Mutating a nanobody against a putative ThiamineS protein

The target is a putative ThiamineS protein from Desulfovibrionaceae.

Target sequence: MKIKVICFGHLGVYLSEGIFLEIPEGSSAGDLPACLGFEPEKVAMYFIGEARVEFDHPLTEGDVVKMFPPITGG

Starting nanobody, numbered sequentially along the chain: ELQLVESGGGLVQAGGSLTVSCAASGFTSGIEAMGWSRQAPGKERELVAMITRGGIKIYADTVEGRFTISRDNAKNTLYLQMNSLKPEDTAMYYCVAGRRVDVNPDREDDNYWGQGTQVTVSG

In silico complex, binder last:
């Protein structure tokens, strides 16, 4: 299944323009950091659209997932 | 030592298609991802596509829907099928292999690079 990932803040070093992933069916939001080669602990929040989702939220074809680091970054 | 040899570059008209290949030889132990980076004249290198050992395919936004990465594990060969080519796709295309999954090819610690193959899209 294909999804788009957009990383913000320090996460954006890897994904400055957003990228598309082909991932296994049944993947969840929390699987994305490992697919992209970084620790899940670097992500504080996941969003699909304007809704925050939990790390175990199932992904579906065409989802656009935004990943945010801890807000206190700096 | 791991060696990467690209082939299949050339001149193609806008809207056309081209496949580039990367033959890997030598030790591939510990390689976690392989992919394609490109550099146009006067520009910085940019990720085009990457495939991980686990089969996860990653595409830059600029090529999604037009390019397809694939790997033949029996031949240790990586492919990039490029469709709907545009003049802005003109670049030197480099095969890259890394010991980590790293979508930023500008980080060069543990990465192996080929010499590149030129793709020129006239339009």

All structures and outcomes here come from comparing computed predictions, and none is measured.

K57Y, applied to the binder's CDR2, yields a variant predicted to bind about as well as the starting design. K57 makes a backbone-to-backbone hydrogen bond with target E22 and also rests against that residue. Tyrosine loses the packing but keeps the bond, which suggests that the main chain matters more here than the side chain. The starting sequence remains the working design.

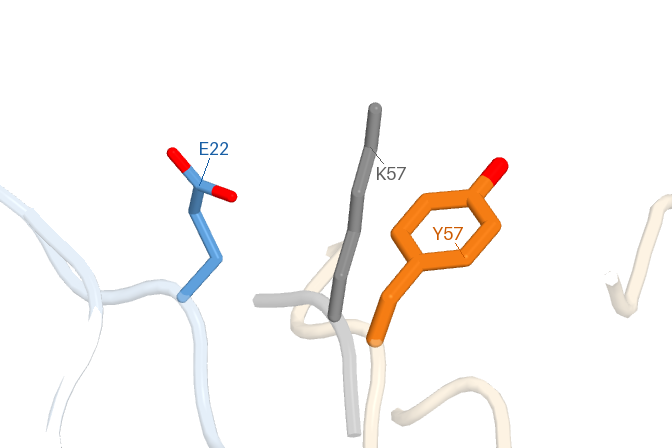
K57Y beside target E22, with the old side chain in gray, the new one in orange and the target in blue. In every panel, a dashed line is a polar contact in that particular model; only those that persist from model to model count as bonds in the text.

The modeled complex suggests that V101I, D106F and E108N, all in CDR3, together tighten binding. Like the valine before it, I101 lies against target L36 and G37, where a helix gives way to a loop, and its extra carbon may fill that spot better. Binder positions 106 and 108 have no lasting target contact before or after, although both lose a negative charge. No single mutation can be credited, and all three enter the working design.

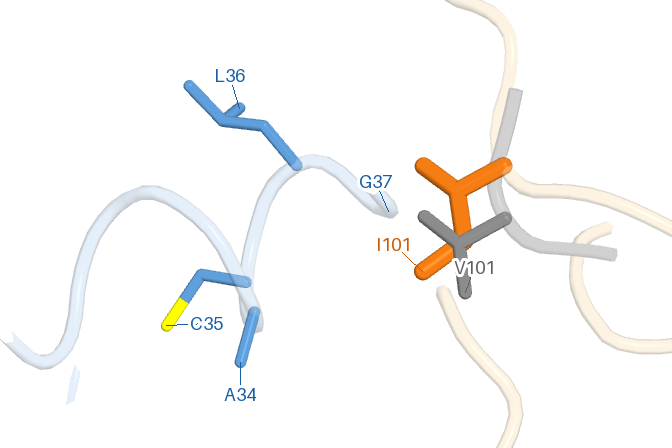
V101I with target A34, C35, L36 and G37.

Following T52V and Y59F in CDR2, predicted binding is reduced. Binder residue 52 only grazes target C35 in either form. F59 keeps the backbone hydrogen bond to target F20 and adds packing against target E22, so the contacts do not explain the loss. Each mutation removes a hydroxyl group, and neither is kept.

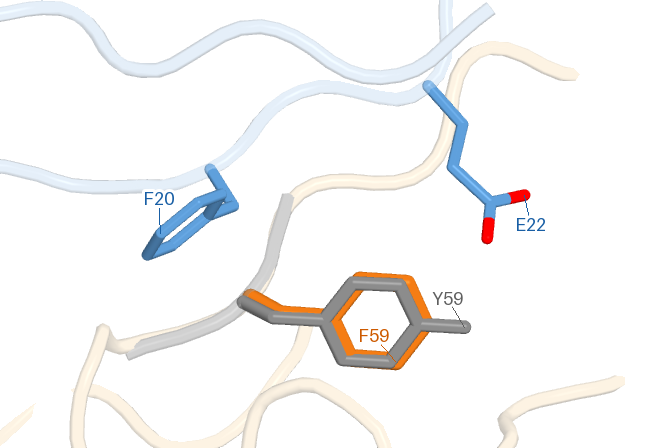
Y59F with target F20 and E22.

With G98Q and D102V in CDR3, the binder is predicted to outperform the working design. Neither position holds a steady contact with the target, but nonpolar packing grows elsewhere: binder I56 meets target P24, binder I58 meets target L21, and binder V103 meets target L36. Binder N104 meanwhile stops packing against target Y14. The pair may act indirectly, by changing how the loop settles, and both mutations are carried forward.

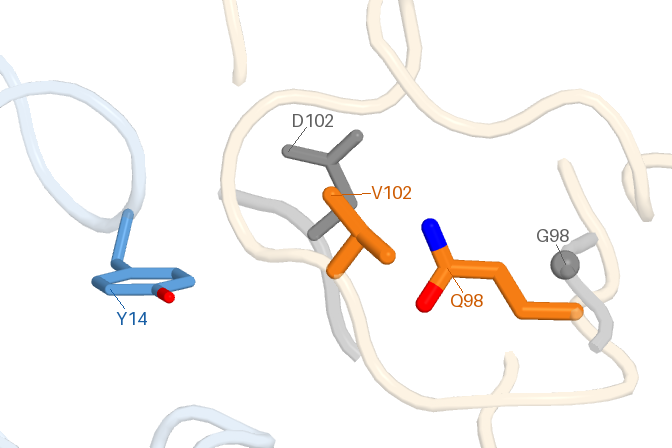
D102V and G98Q with target Y14.

The variant with Y59L in CDR2 and I101T in CDR3 is classed as strongly affinity-reducing in the prediction. L59 preserves the backbone bond to target F20, but T101 only brushes target L36 and G37, where isoleucine sat snugly. A smaller, more polar side chain plausibly suits that nonpolar patch poorly, though losing the tyrosine may also matter. The working design is unchanged.

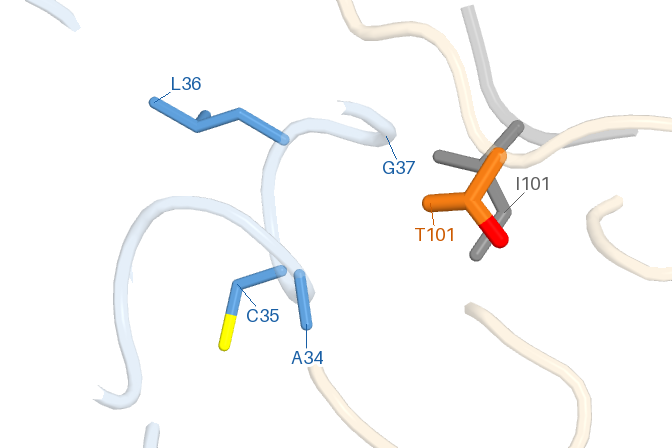
I101T with target A34, C35, L36 and G37.

G55E, I56V and Y59R, all in CDR2, amount to a large predicted impairment. Binder residue 55 still scarcely reaches target E22. The shorter V56 holds target I23 and C35 but lets go of P24. R59 keeps the backbone bond to target F20 and forms a salt bridge with target E22, yet it also brings its positive charge near target K2. Repulsion and lost packing may outweigh both the bridge and a restored contact between binder N104 and target Y14. The variant is dropped.

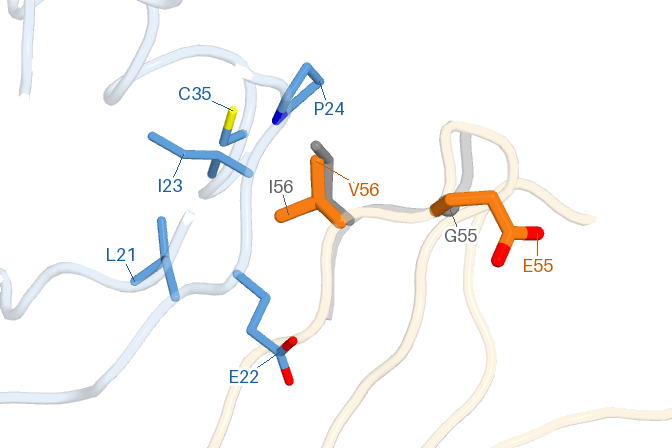
I56V and G55E with target L21, E22, I23, P24 and C35.

V103Q, applied to CDR3, yields a binder predicted to be looser. V103 nestles against target L15 and L36, whereas glutamine leaves both and merely skims target Y14. The CDR2 contacts also rearrange: binder I56 trades target P24 for L21, binder I58 loses target L21, and binder Y59 gains target E22. As a lone mutation, this gives fairly direct reason to think that the two leucines favor a nonpolar partner. V103 stays.

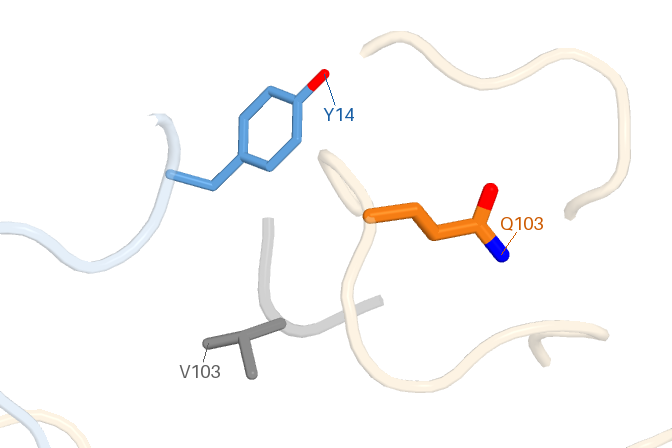
V103Q near target Y14, with the old binder laid onto the new pose.

The modeled complex suggests that Q98G and N108P in CDR3 greatly loosen binding. Neither site engages the target steadily, yet two contacts that arrived with G98Q and D102V disappear: binder I56 with target P24, and binder V103 with target L36. Binder Y59 gains packing on target E22. Glycine frees a backbone and proline restricts it, so either could alter the loop's shape. Neither is adopted.

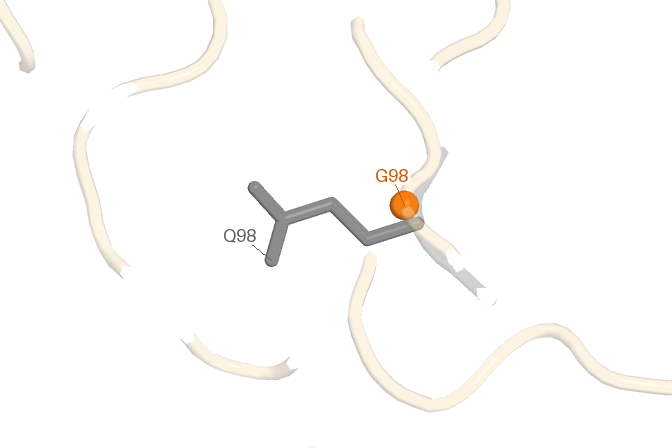
Q98G, with the old binder laid onto the new pose.

Following Q98G, F106L and N108P, predicted binding is again far below that of the working design. None of these CDR3 sites makes a lasting target contact. The same packing on target P24 and L36 is lost, while binder N104 and P105 now lean on target Y14. Leucine at 106 does not rescue the other two mutations, and all three are discarded.

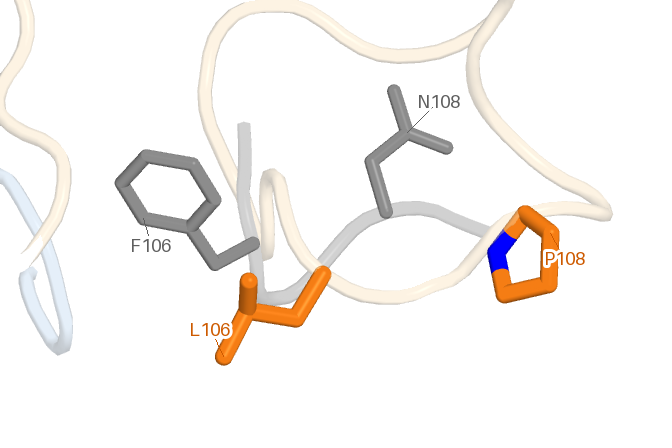
F106L and N108P, with the old binder laid onto the new pose.

With Y59D in CDR2 and R107F in CDR3, the binder is predicted to fall far short of the working design. Beforehand, Y59 bonds with the backbone of target F20, and R107 with the backbone of target V13. The variant cannot be placed reliably on the target, so its contacts are unknown. Disturbing both parts of the interface at once may be the cause, and the working design stands.

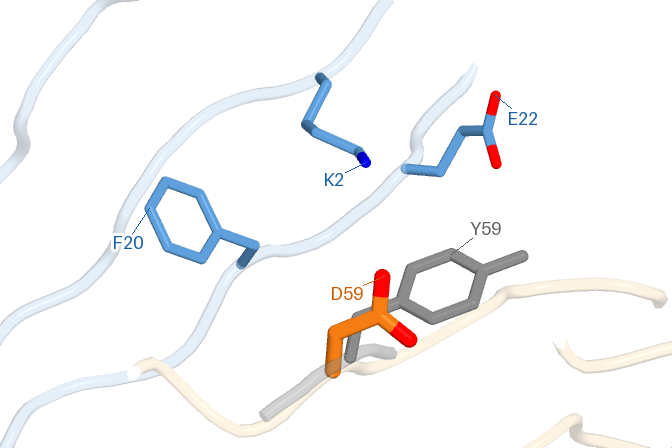
Y59D with target K2, F20 and E22.

The variant with Y59R and I101P is computed to be strongly affinity-reducing. R59 again keeps the backbone bond to target F20 and pairs its charge with target E22, but P101 loses target L36 and hardly reaches G37. The whole binder shifts. Its framework residues E46, L47 and D61 pick up target S16, L15 and G18, respectively, while its I56 comes off target I23 and P24. The new contacts apparently cannot replace the lost nonpolar packing, and the variant is set aside.

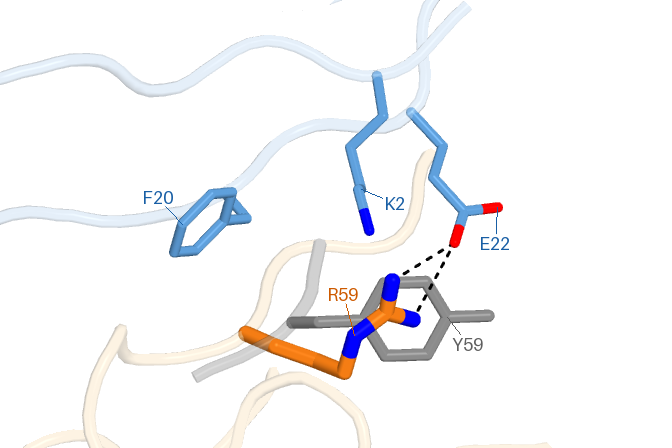
Y59R with target K2, F20 and E22.

P105I in CDR3 is a predicted improvement. Neither proline nor isoleucine holds a steady target contact here, but the neighboring N104 gains hydrogen bonds to the backbone of target G12 and V13, plus a backbone-to-backbone bond with target Y14. Removing proline's ring probably lets the loop bring N104 into line with this helical stretch. A residue can thus matter through the placement of its neighbor. P105I joins the working design.

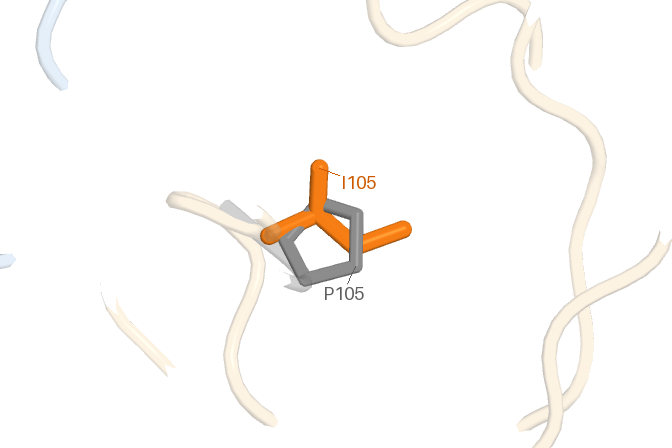
P105I, with no target residue close enough to be drawn.

K57Y and R107F, applied together, yield a binder predicted to be looser. Y57 retains both the backbone bond and the packing with target E22, and F107 lies against target V13 as the arginine did, so the contacts offer no clear explanation. K57Y alone is about neutral in the starting design, which casts suspicion on R107F or on the combined loss of two positive charges. Neither mutation is kept.

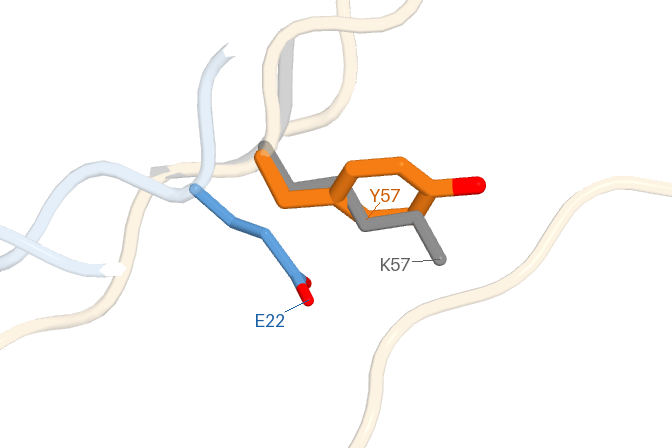
K57Y beside target E22.

The modeled complex suggests that I56W and I58F in CDR2 loosen binding sharply. W56 keeps target I23, P24 and C35 and adds L21, while F58 keeps target I19 and L21 and adds C35 and L36. In the framework, binder D61 gains a salt bridge with target K4, and binder E64 loses its packing on target K2. Touching more residues need not mean fitting better, and the rings may be too bulky for this surface. Both isoleucines stay.

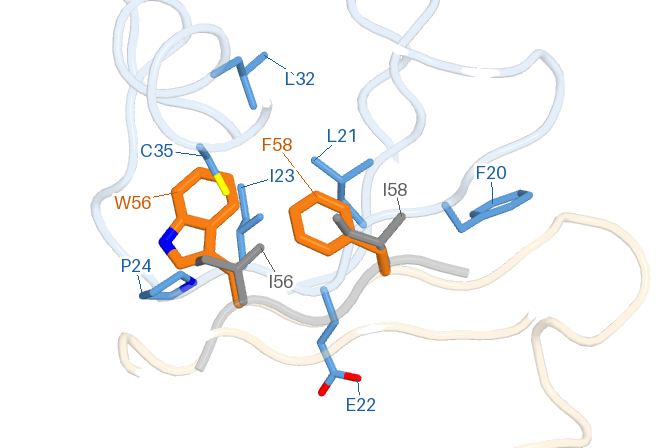
I56W and I58F with target F20 through P24, L32 and C35.

Following I56L in CDR2 and N104G in CDR3, predicted binding is greatly reduced. Leucine matches isoleucine in size but branches differently, and it retains target C35 while losing I23 and P24. G104 gives up the hydrogen bonds to target G12, V13 and Y14 and only grazes Y14 and L15. Elsewhere, binder V103 gains a backbone bond with target L36, and binder D61 bridges to target K4 but nears the like-charged target E17. Either mutation could account for the loss, and both are rejected.

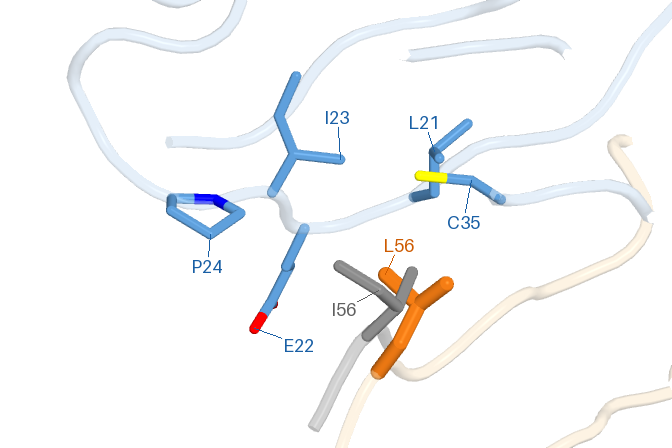
I56L with target L21, E22, I23, P24 and C35.

With Q98G and V102S in CDR3, the binder is predicted to underperform the working design by a wide margin. Binder residue 98 still has no steady target contact, and S102 gains only a faint touch on target L36. However, binder N104 loses its hydrogen bonds to target G12, V13 and Y14, again suggesting that one or both mutated sites help position the loop. Q98 and V102 are retained.

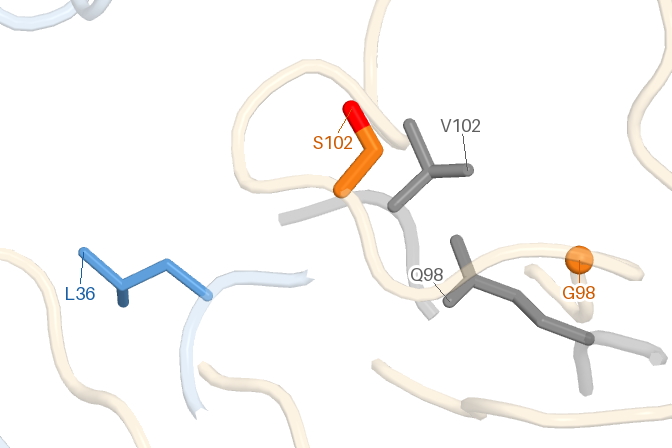
V102S and Q98G with target L36.

K57E and Y59T in CDR2, with N104D in CDR3, amount to a large predicted impairment. E57 and T59 keep their backbone bonds, but E57 no longer packs against target E22, whose charge it now shares. D104 still bonds to target V13, but only rests against target G12 and loses Y14. Aspartate lacks asparagine's side-chain hydrogen bond donor, which may matter beside backbone carbonyls. Binder I56 also loses target P24. New contacts from binder D61, V103 and F106 to target K4, L36 and Y14, respectively, do not appear to compensate, and the variant is dropped.

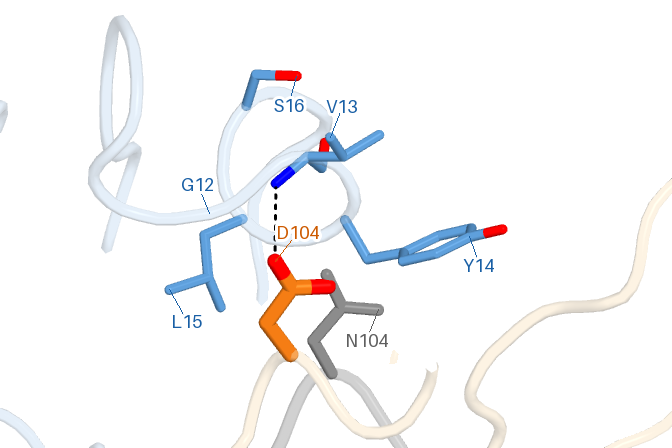
N104D with target G12, V13, Y14, L15 and S16.

The best design overall carries G98Q, V101I, D102V, P105I, D106F and E108N. It is predicted to bind far better than the starting nanobody, and its interface is modeled with confidence.

Final sequence: ELQLVESGGGLVQAGGSLTVSCAASGFTSGIEAMGWSRQAPGKERELVAMITRGGIKIYADTVEGRFTISRDNAKNTLYLQMNSLKPEDTAMYYCVAQRRIVVNIFRNDDNYWGQGTQVTVSG

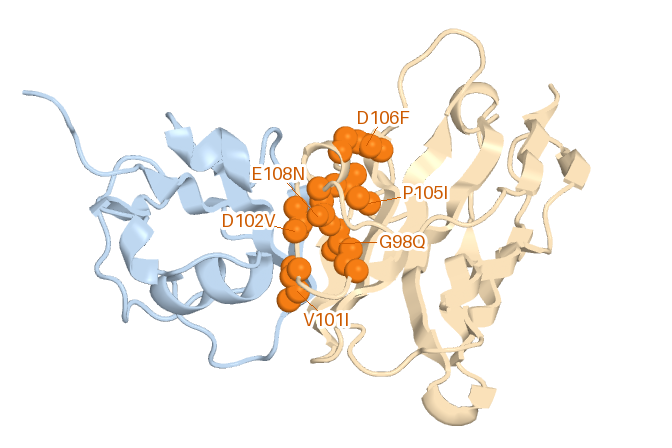
The whole final complex, with the target in pale blue, the binder in pale orange and the side chains that differ from the start as orange spheres.

The predictions favor a binder whose CDR2 runs along the target strand from I19 to I23, with binder K57 and Y59 making backbone bonds to target E22 and F20. Isoleucine is favored at binder 56, against target I23, P24 and C35, and at binder 58, against target I19 and L21. Tyrosine is the safest choice at 59, since every variant replacing it fares worse, though always alongside other mutations. In the framework, binder D61 and E64 rest on target F20, and E64 forms a salt bridge with target K2.

In CDR3, the predictions favor branched nonpolar side chains at 101 and 103 against target L36, asparagine at 104 for the backbone of target G12 to Y14, and arginine at 107 beside target V13. They also favor isoleucine over proline at 105, and Q98 together with V102, probably for the loop shape these allow. They disfavor glutamine at 103 and, with less certainty because the mutations come in groups, paired aromatic rings at 56 and 58, valine or leucine at 56, threonine or proline at 101, glycine or aspartate at 104, phenylalanine at 107, glycine at 98 and proline at 108.